Side-chain replacements in a minibinder against Cas2

The site on Cas2 from Thermoactinomycetaceae posed a mixed chemical problem. Its strands and loops presented hydrophobic side chains next to polar and charged ones, so a binder had to cover the former without stranding the latter away from water or a bonding partner. The starting design was a helical minibinder of 93 residues. All structures and outcomes below were computed rather than measured, and they remain unverified predictions.

Target sequence: MFVIGVYDVHTDRVTQIKKIFQKYLFRVQRSTFEGNLSKHQLEKLQHDLQQILHPKYDQVRLYITADENDLHTEVLGYKNEQDFDPFIF

Starting binder sequence: MRKIIEKLLDKLEKLLVEMVKEAKNGKTEEIQKAYDEVLDKLSPYISNKLLSQGMVIFVYFRHKAQNPNSDVEKVIKLAKKAMDKYKKIVLSQ

The first step made three replacements in the binder's third helix: V to W at position 59, H to V at position 63 and K to Y at position 64. V59 had rested against target F2, I4, V28 and E34, H63 had lain on target F2, and K64 had hydrogen-bonded to the backbone of target E68. The variant came out far behind the starting design in the prediction, with no reliable placement on the target. Tryptophan may have been too bulky for the space valine occupied, although the other replacements could also have been responsible.

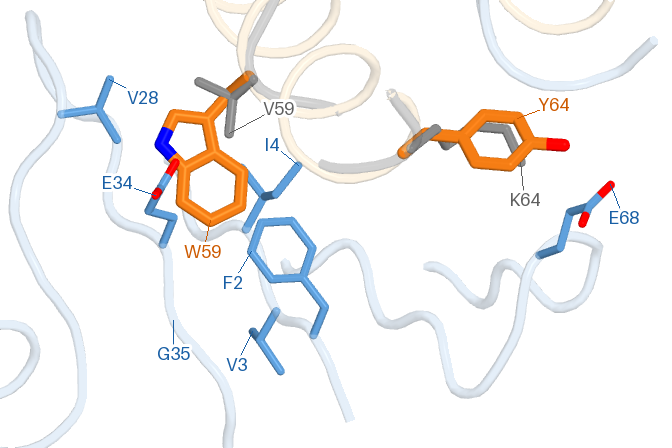
V to W at position 59 and K to Y at position 64, laid onto the earlier pose near target F2, I4, V28, E34 and E68, with old side chains gray, new ones orange and target residues blue. Here and below, any dashes link polar atoms that lie close in one sampled model; the description keeps to bonds found in a majority of the models.

The second step changed L to E at position 39, where the binder's second helix leaned on target R30. This design fell far behind, and its position on the target was uncertain. Although glutamate can pair with arginine, binder D36 and D40 already did so. Another acid may have crowded like charges together while removing useful hydrophobic packing.

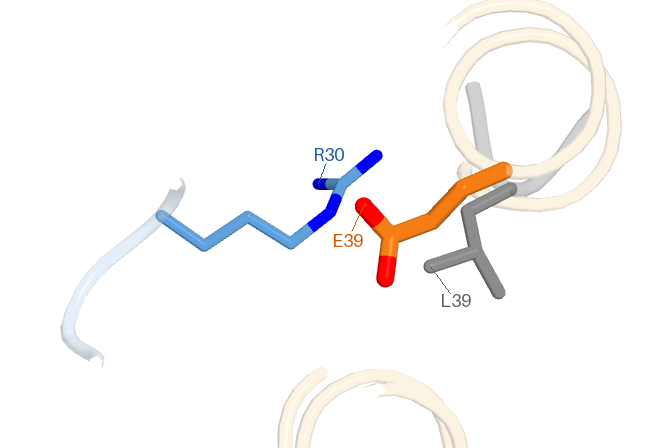
L to E at position 39, laid onto the earlier pose beside target R30.

Next came H to F at position 63, whose histidine contacted target F2. The prediction put the variant far behind and gave no dependable complex. An aromatic ring was evidently not enough here, perhaps because histidine's smaller size or hydrogen-bonding nitrogens mattered.

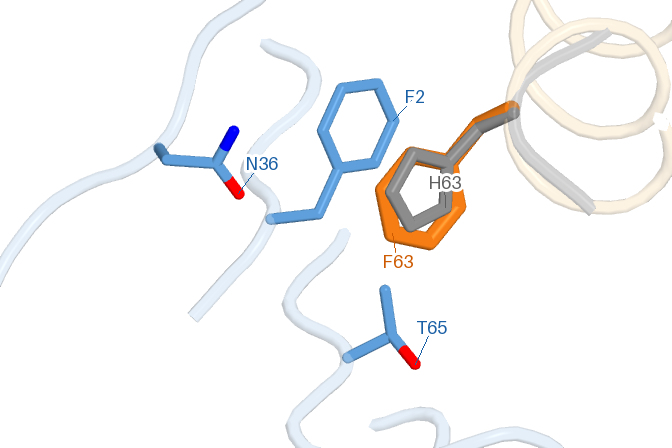
H to F at position 63, laid onto the earlier pose near target F2, N36 and T65.

The fourth step combined L to N at position 39 with S to I at position 52, in the third helix. L39 had lain against target R30, while S52 only grazed target V6 and T32. The pair came out behind. I52 settled against target V6, but N39 merely brushed target Q29, and binder D36 lost its salt bridge and backbone hydrogen bond to target R30. The losses around R30 may have outweighed the added packing.

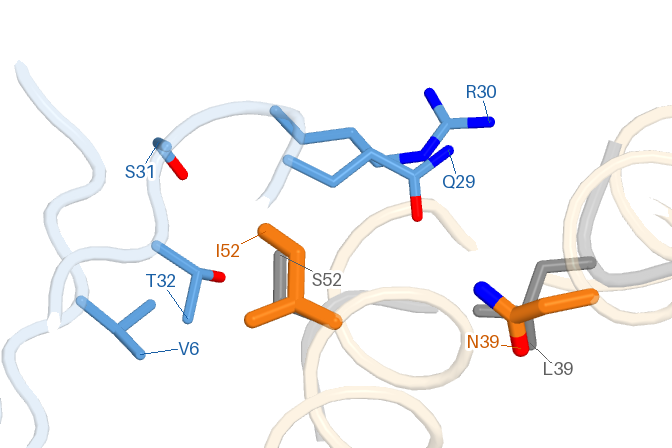
S to I at position 52 and L to N at position 39, with target V6, Q29, R30 and T32.

The fifth step changed V to L at position 59, the residue facing target F2, I4, V28 and E34. It came out ahead in the prediction and became the best design so far. L59 packed against target I4 and V28. Elsewhere, binder K85 gained contact with target F89, and binder D36 lost its backbone hydrogen bond to target R30. Leucine probably fitted the hydrophobic strand surface better, and it also favors a helix more than valine does.

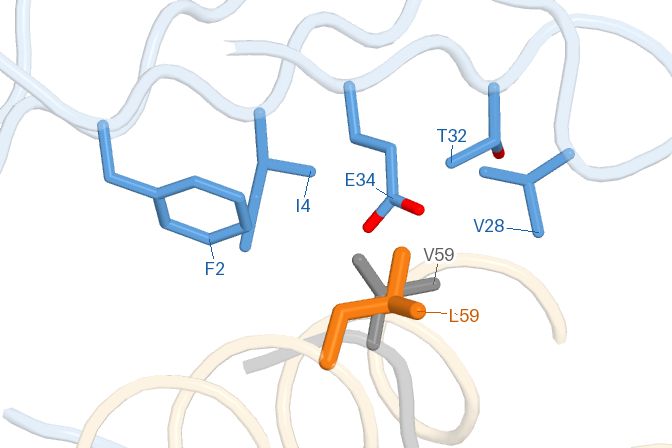
V to L at position 59, with target F2, I4, V28 and E34.

The sixth step tried L to N at position 59, where leucine covered target I4 and V28. The result lay far behind the best design so far, and no binding arrangement could be trusted. Asparagine is close to leucine in size, so the likely cause was a polar amide pressed against side chains that could not hydrogen-bond to it.

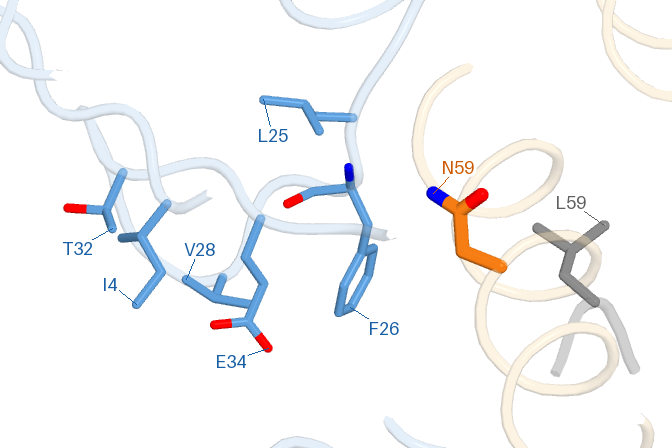
L to N at position 59, with target I4, V28, T32 and E34.

The seventh step joined D to N at position 36, L to D at position 59 and K to A at position 64. D36 had formed a salt bridge with target R30, L59 had covered target I4 and V28, and K64 had hydrogen-bonded to target N69. This variant also came out far behind, without a credible pose. A charge on the hydrophobic patch was a plausible cause, given the asparagine result, but its effect was not isolated.

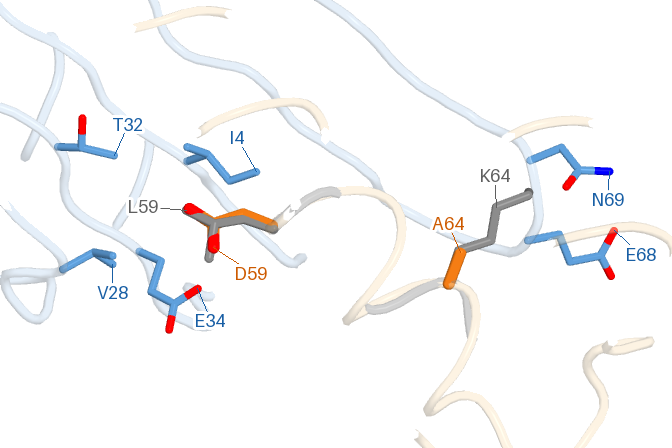
L to D at position 59 and K to A at position 64, laid onto the earlier pose near target I4, V28, E68 and N69.

The eighth step paired L to K at position 39 with V to P at position 56. L39 by then only skimmed target Q29, whereas V56, in the third helix, nestled among target I4, Y63 and F87. The prediction left the pair far behind and the docking unresolved. Proline lacks the backbone NH that a helix needs and may have distorted this one, though the lysine could have contributed.

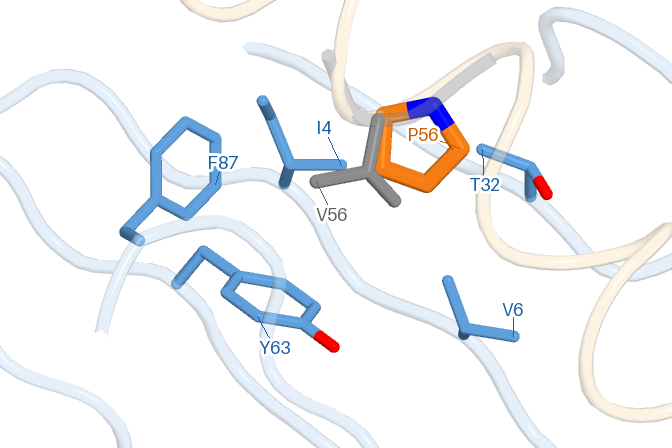
V to P at position 56, laid onto the earlier pose among target I4, Y63 and F87.

The ninth step made K to E at position 14, D to Q at position 36 and K to Q at position 49. K14, in the first helix, had no lasting target contact, and D36 paired with target R30. K49, in the third helix, formed a salt bridge with target D83 but sat near the like charge of target R61. The combination came out ahead and was carried forward. E14 stayed clear of the target, Q36 rested on target Q29, and Q49 lightly touched target N80 and D83. Relief of the repulsion from R61 may have helped to offset the lost salt bridges, but no single replacement could be credited.

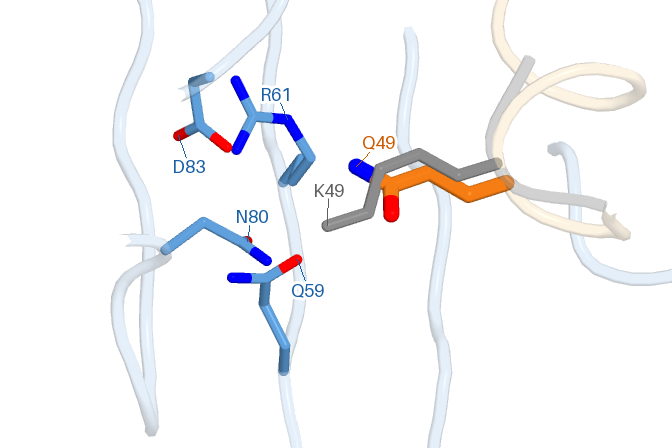
K to Q at position 49, with target R61, N80 and D83.

The tenth step comprised Q to E at position 49, I to M at position 57 and Y to F at position 86. Q49 had been at the fringe of target N80 and D83, I57 had lain on target P86, and Y86, in the fourth helix, had met target F84. In the prediction, this design came out behind. E49 only brushed target R61, M57 only brushed target F87, and the new phenylalanine had no steady contact. Looser packing on the target's C-terminal loop was a likely reason.

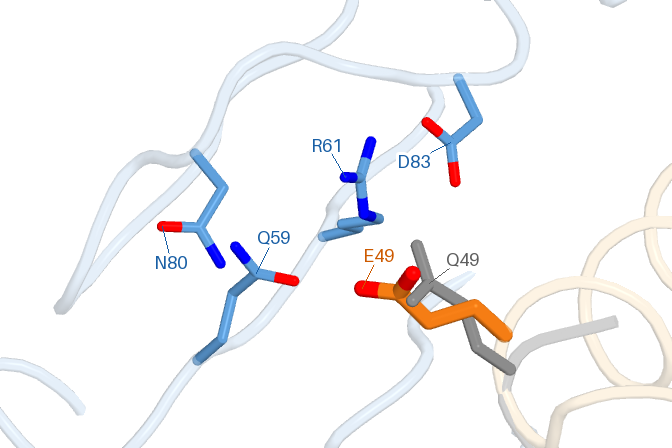
Q to E at position 49, with target R61, N80 and D83.

The eleventh step brought M to L at position 55 and I to K at position 76. M55, in the third helix, had contacted target V28 and Q29, while I76, in the fourth, had no regular target partner. The pair moved ahead and became the best design so far. L55 kept methionine's contacts and reached target T32, while K76 remained off the interface. Binder Q36 gained a backbone hydrogen bond with target Q29, and binder D40 also hydrogen-bonded to that residue. The branched leucine may have seated this region more snugly, although an indirect contribution from K76 could not be excluded.

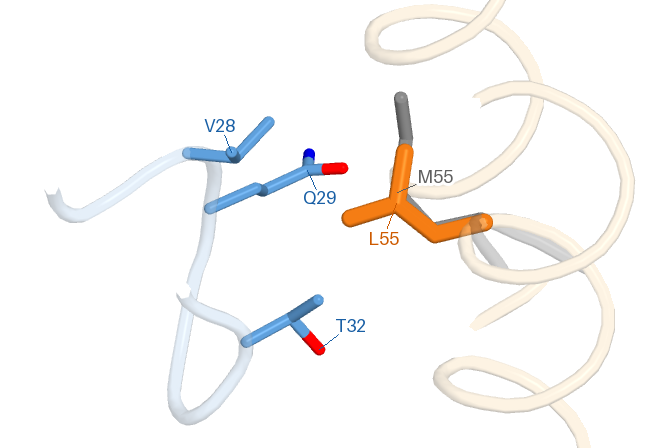
M to L at position 55, with target V28, Q29 and T32.

The twelfth step made L to H at position 39, R to K at position 62 and K to R at position 85. L39 had grazed target Q29, and R62, in the third helix, had formed a salt bridge with target E34. K85, in the fourth, had lain on target P86 and hydrogen-bonded to the backbone of target D85 and I88. The variant came out far behind, with no convincing placement. Both basic positions kept their charge, so either side-chain geometry mattered there or the loss of L39 was costly.

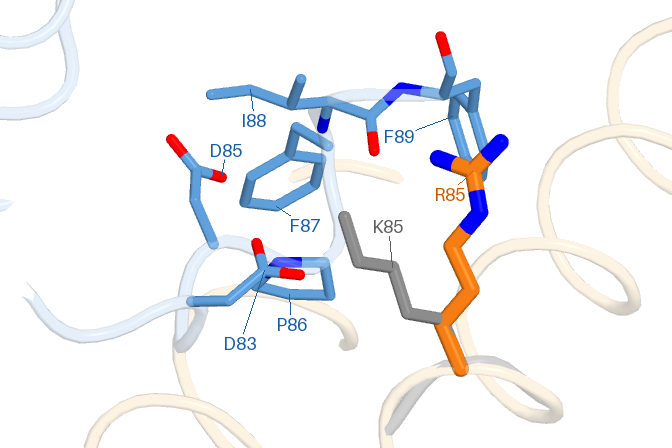
K to R at position 85, laid onto the earlier pose beside target D85, P86 and I88.

The thirteenth step combined L to F at position 50 with S to D at position 52, third-helix residues that had touched target F84 and V6, respectively. It came out about level in the prediction and was not kept. F50 made no persistent contact, while D52 stayed against target V6 and formed a salt bridge with target R30. Binder L51 also met R30, but binder D40 lost its bridge to it. The arginine appeared to have traded partners with little net benefit.

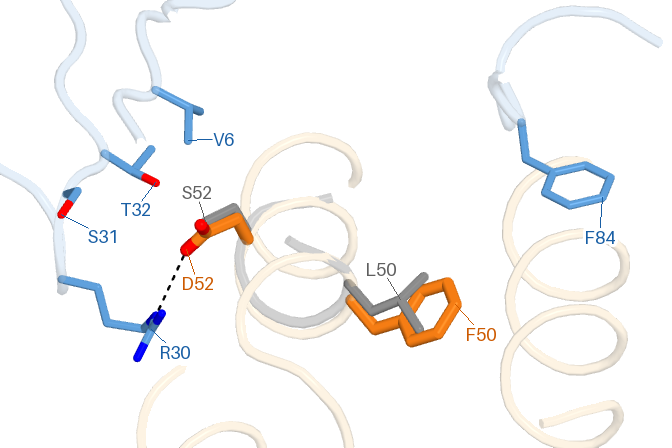
S to D at position 52 and L to F at position 50, with target V6, R30 and F84.

The fourteenth step was R to E at position 62, the partner of target E34. The design dropped far behind. The binder adopted a different pose, in which E62 had no stable target contact. Reversing the charge probably turned an attraction that located the helix into a repulsion.

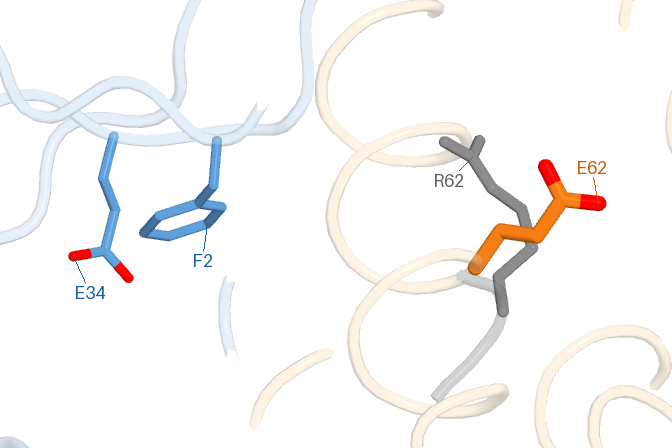
R to E at position 62, with target F2 and E34.

The fifteenth step made L to M at position 55, R to M at position 62 and N to Q at position 69. L55 had covered target V28, Q29 and T32, R62 had paired with target E34, and the binder's loop residue N69 had just reached target E68. Far behind in the prediction, the variant lacked a reliable pose. Earlier designs had docked with M55, which made the loss of R62 the stronger suspect, without proving it.

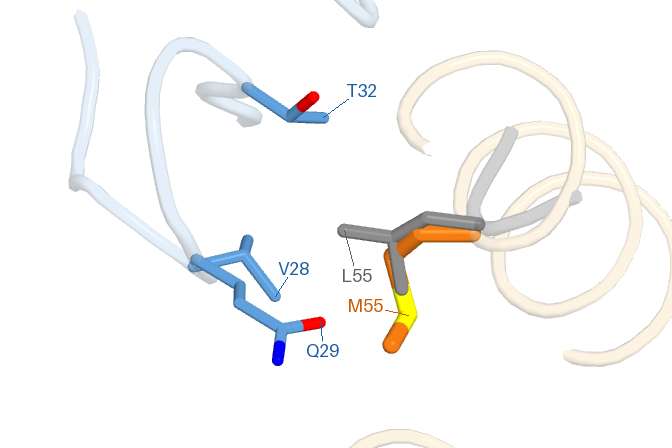
L to M at position 55, laid onto the earlier pose near target V28, Q29 and T32.

The sixteenth step joined Q to N at position 32, Q to S at position 36 and N to R at position 67. In the second helix, Q32 had skimmed target V28, and Q36 had packed and made a backbone hydrogen bond with target Q29. N67, in a loop, had been marginally in contact with target E68. This set came out far behind. N32 lost touch with the target, S36 hydrogen-bonded to target Q29, and R67 still only grazed target E68. Binder D40 and H63 lost hydrogen bonds to target Q29 and T65, respectively, and binder S52 left target V6. The shorter side chains may have loosened the fit across the site.

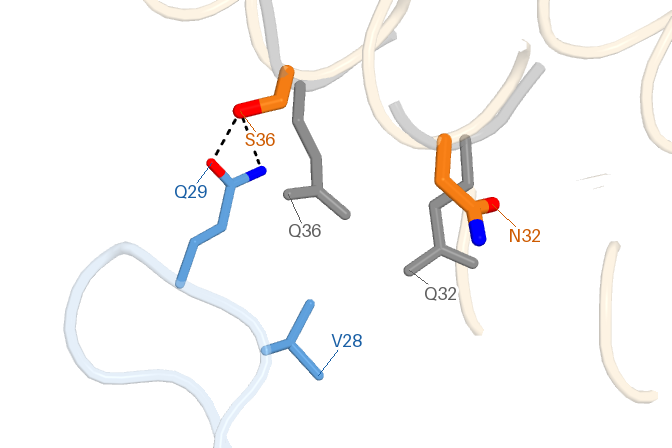
Q to S at position 36 and Q to N at position 32, with target V28 and Q29.

The seventeenth step changed Y to F at position 35, a second-helix residue without sustained target contact. The prediction was essentially unchanged, and the replacement was not kept. F35 also stayed off the target, suggesting that the hydroxyl mattered little.

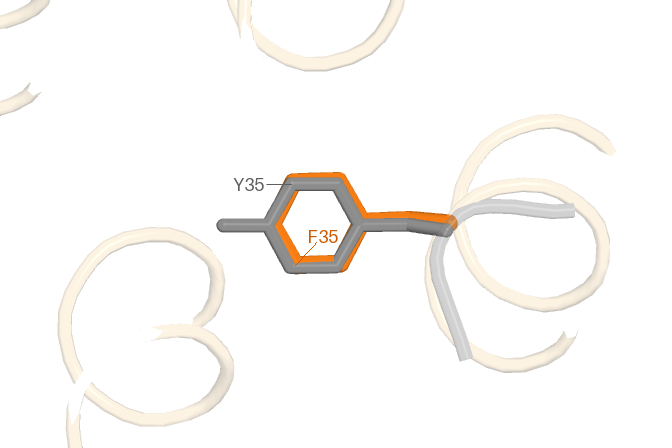
Y to F at position 35, with no target residue close enough to be drawn.

The best design overall was that of the eleventh step, which came out far ahead of the start in the prediction and had a confidently modelled interface. It carried E14, Q36, Q49, L55, L59 and K76.

Final binder sequence: MRKIIEKLLDKLEELLVEMVKEAKNGKTEEIQKAYQEVLDKLSPYISNQLLSQGLVIFLYFRHKAQNPNSDVEKVKKLAKKAMDKYKKIVLSQ

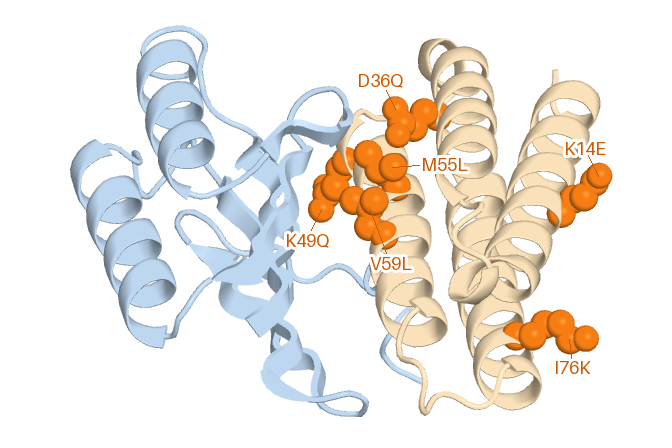
The final complex, with the target pale blue, the binder pale orange and side chains that differ from the start as orange spheres.

Taken together, the predictions favored a binder helix that laid medium-sized aliphatic side chains on the target's strands: L59 on target I4 and V28, V56 on target I4, Y63 and F87, and L55 on target V28, Q29 and T32. Binder I57, Y60 and F61 covered target F87, while the fourth helix met target F84 and F89 and hydrogen-bonded to the loop backbone through K85. Around this core, the predictions favored arginine at binder position 62 opposite target E34, histidine at 63 beside target F2 and T65, and leucine at 39. Glutamines at 36 and 49 were favored only as part of a combination, and binder D40 remained paired with target R30. The clearest choices to avoid were a polar residue at binder position 59, an acid at 39 or 62, and phenylalanine at 63. Tryptophan at 59 and proline at 56 also appeared unfavorable, though each was tested only alongside other replacements.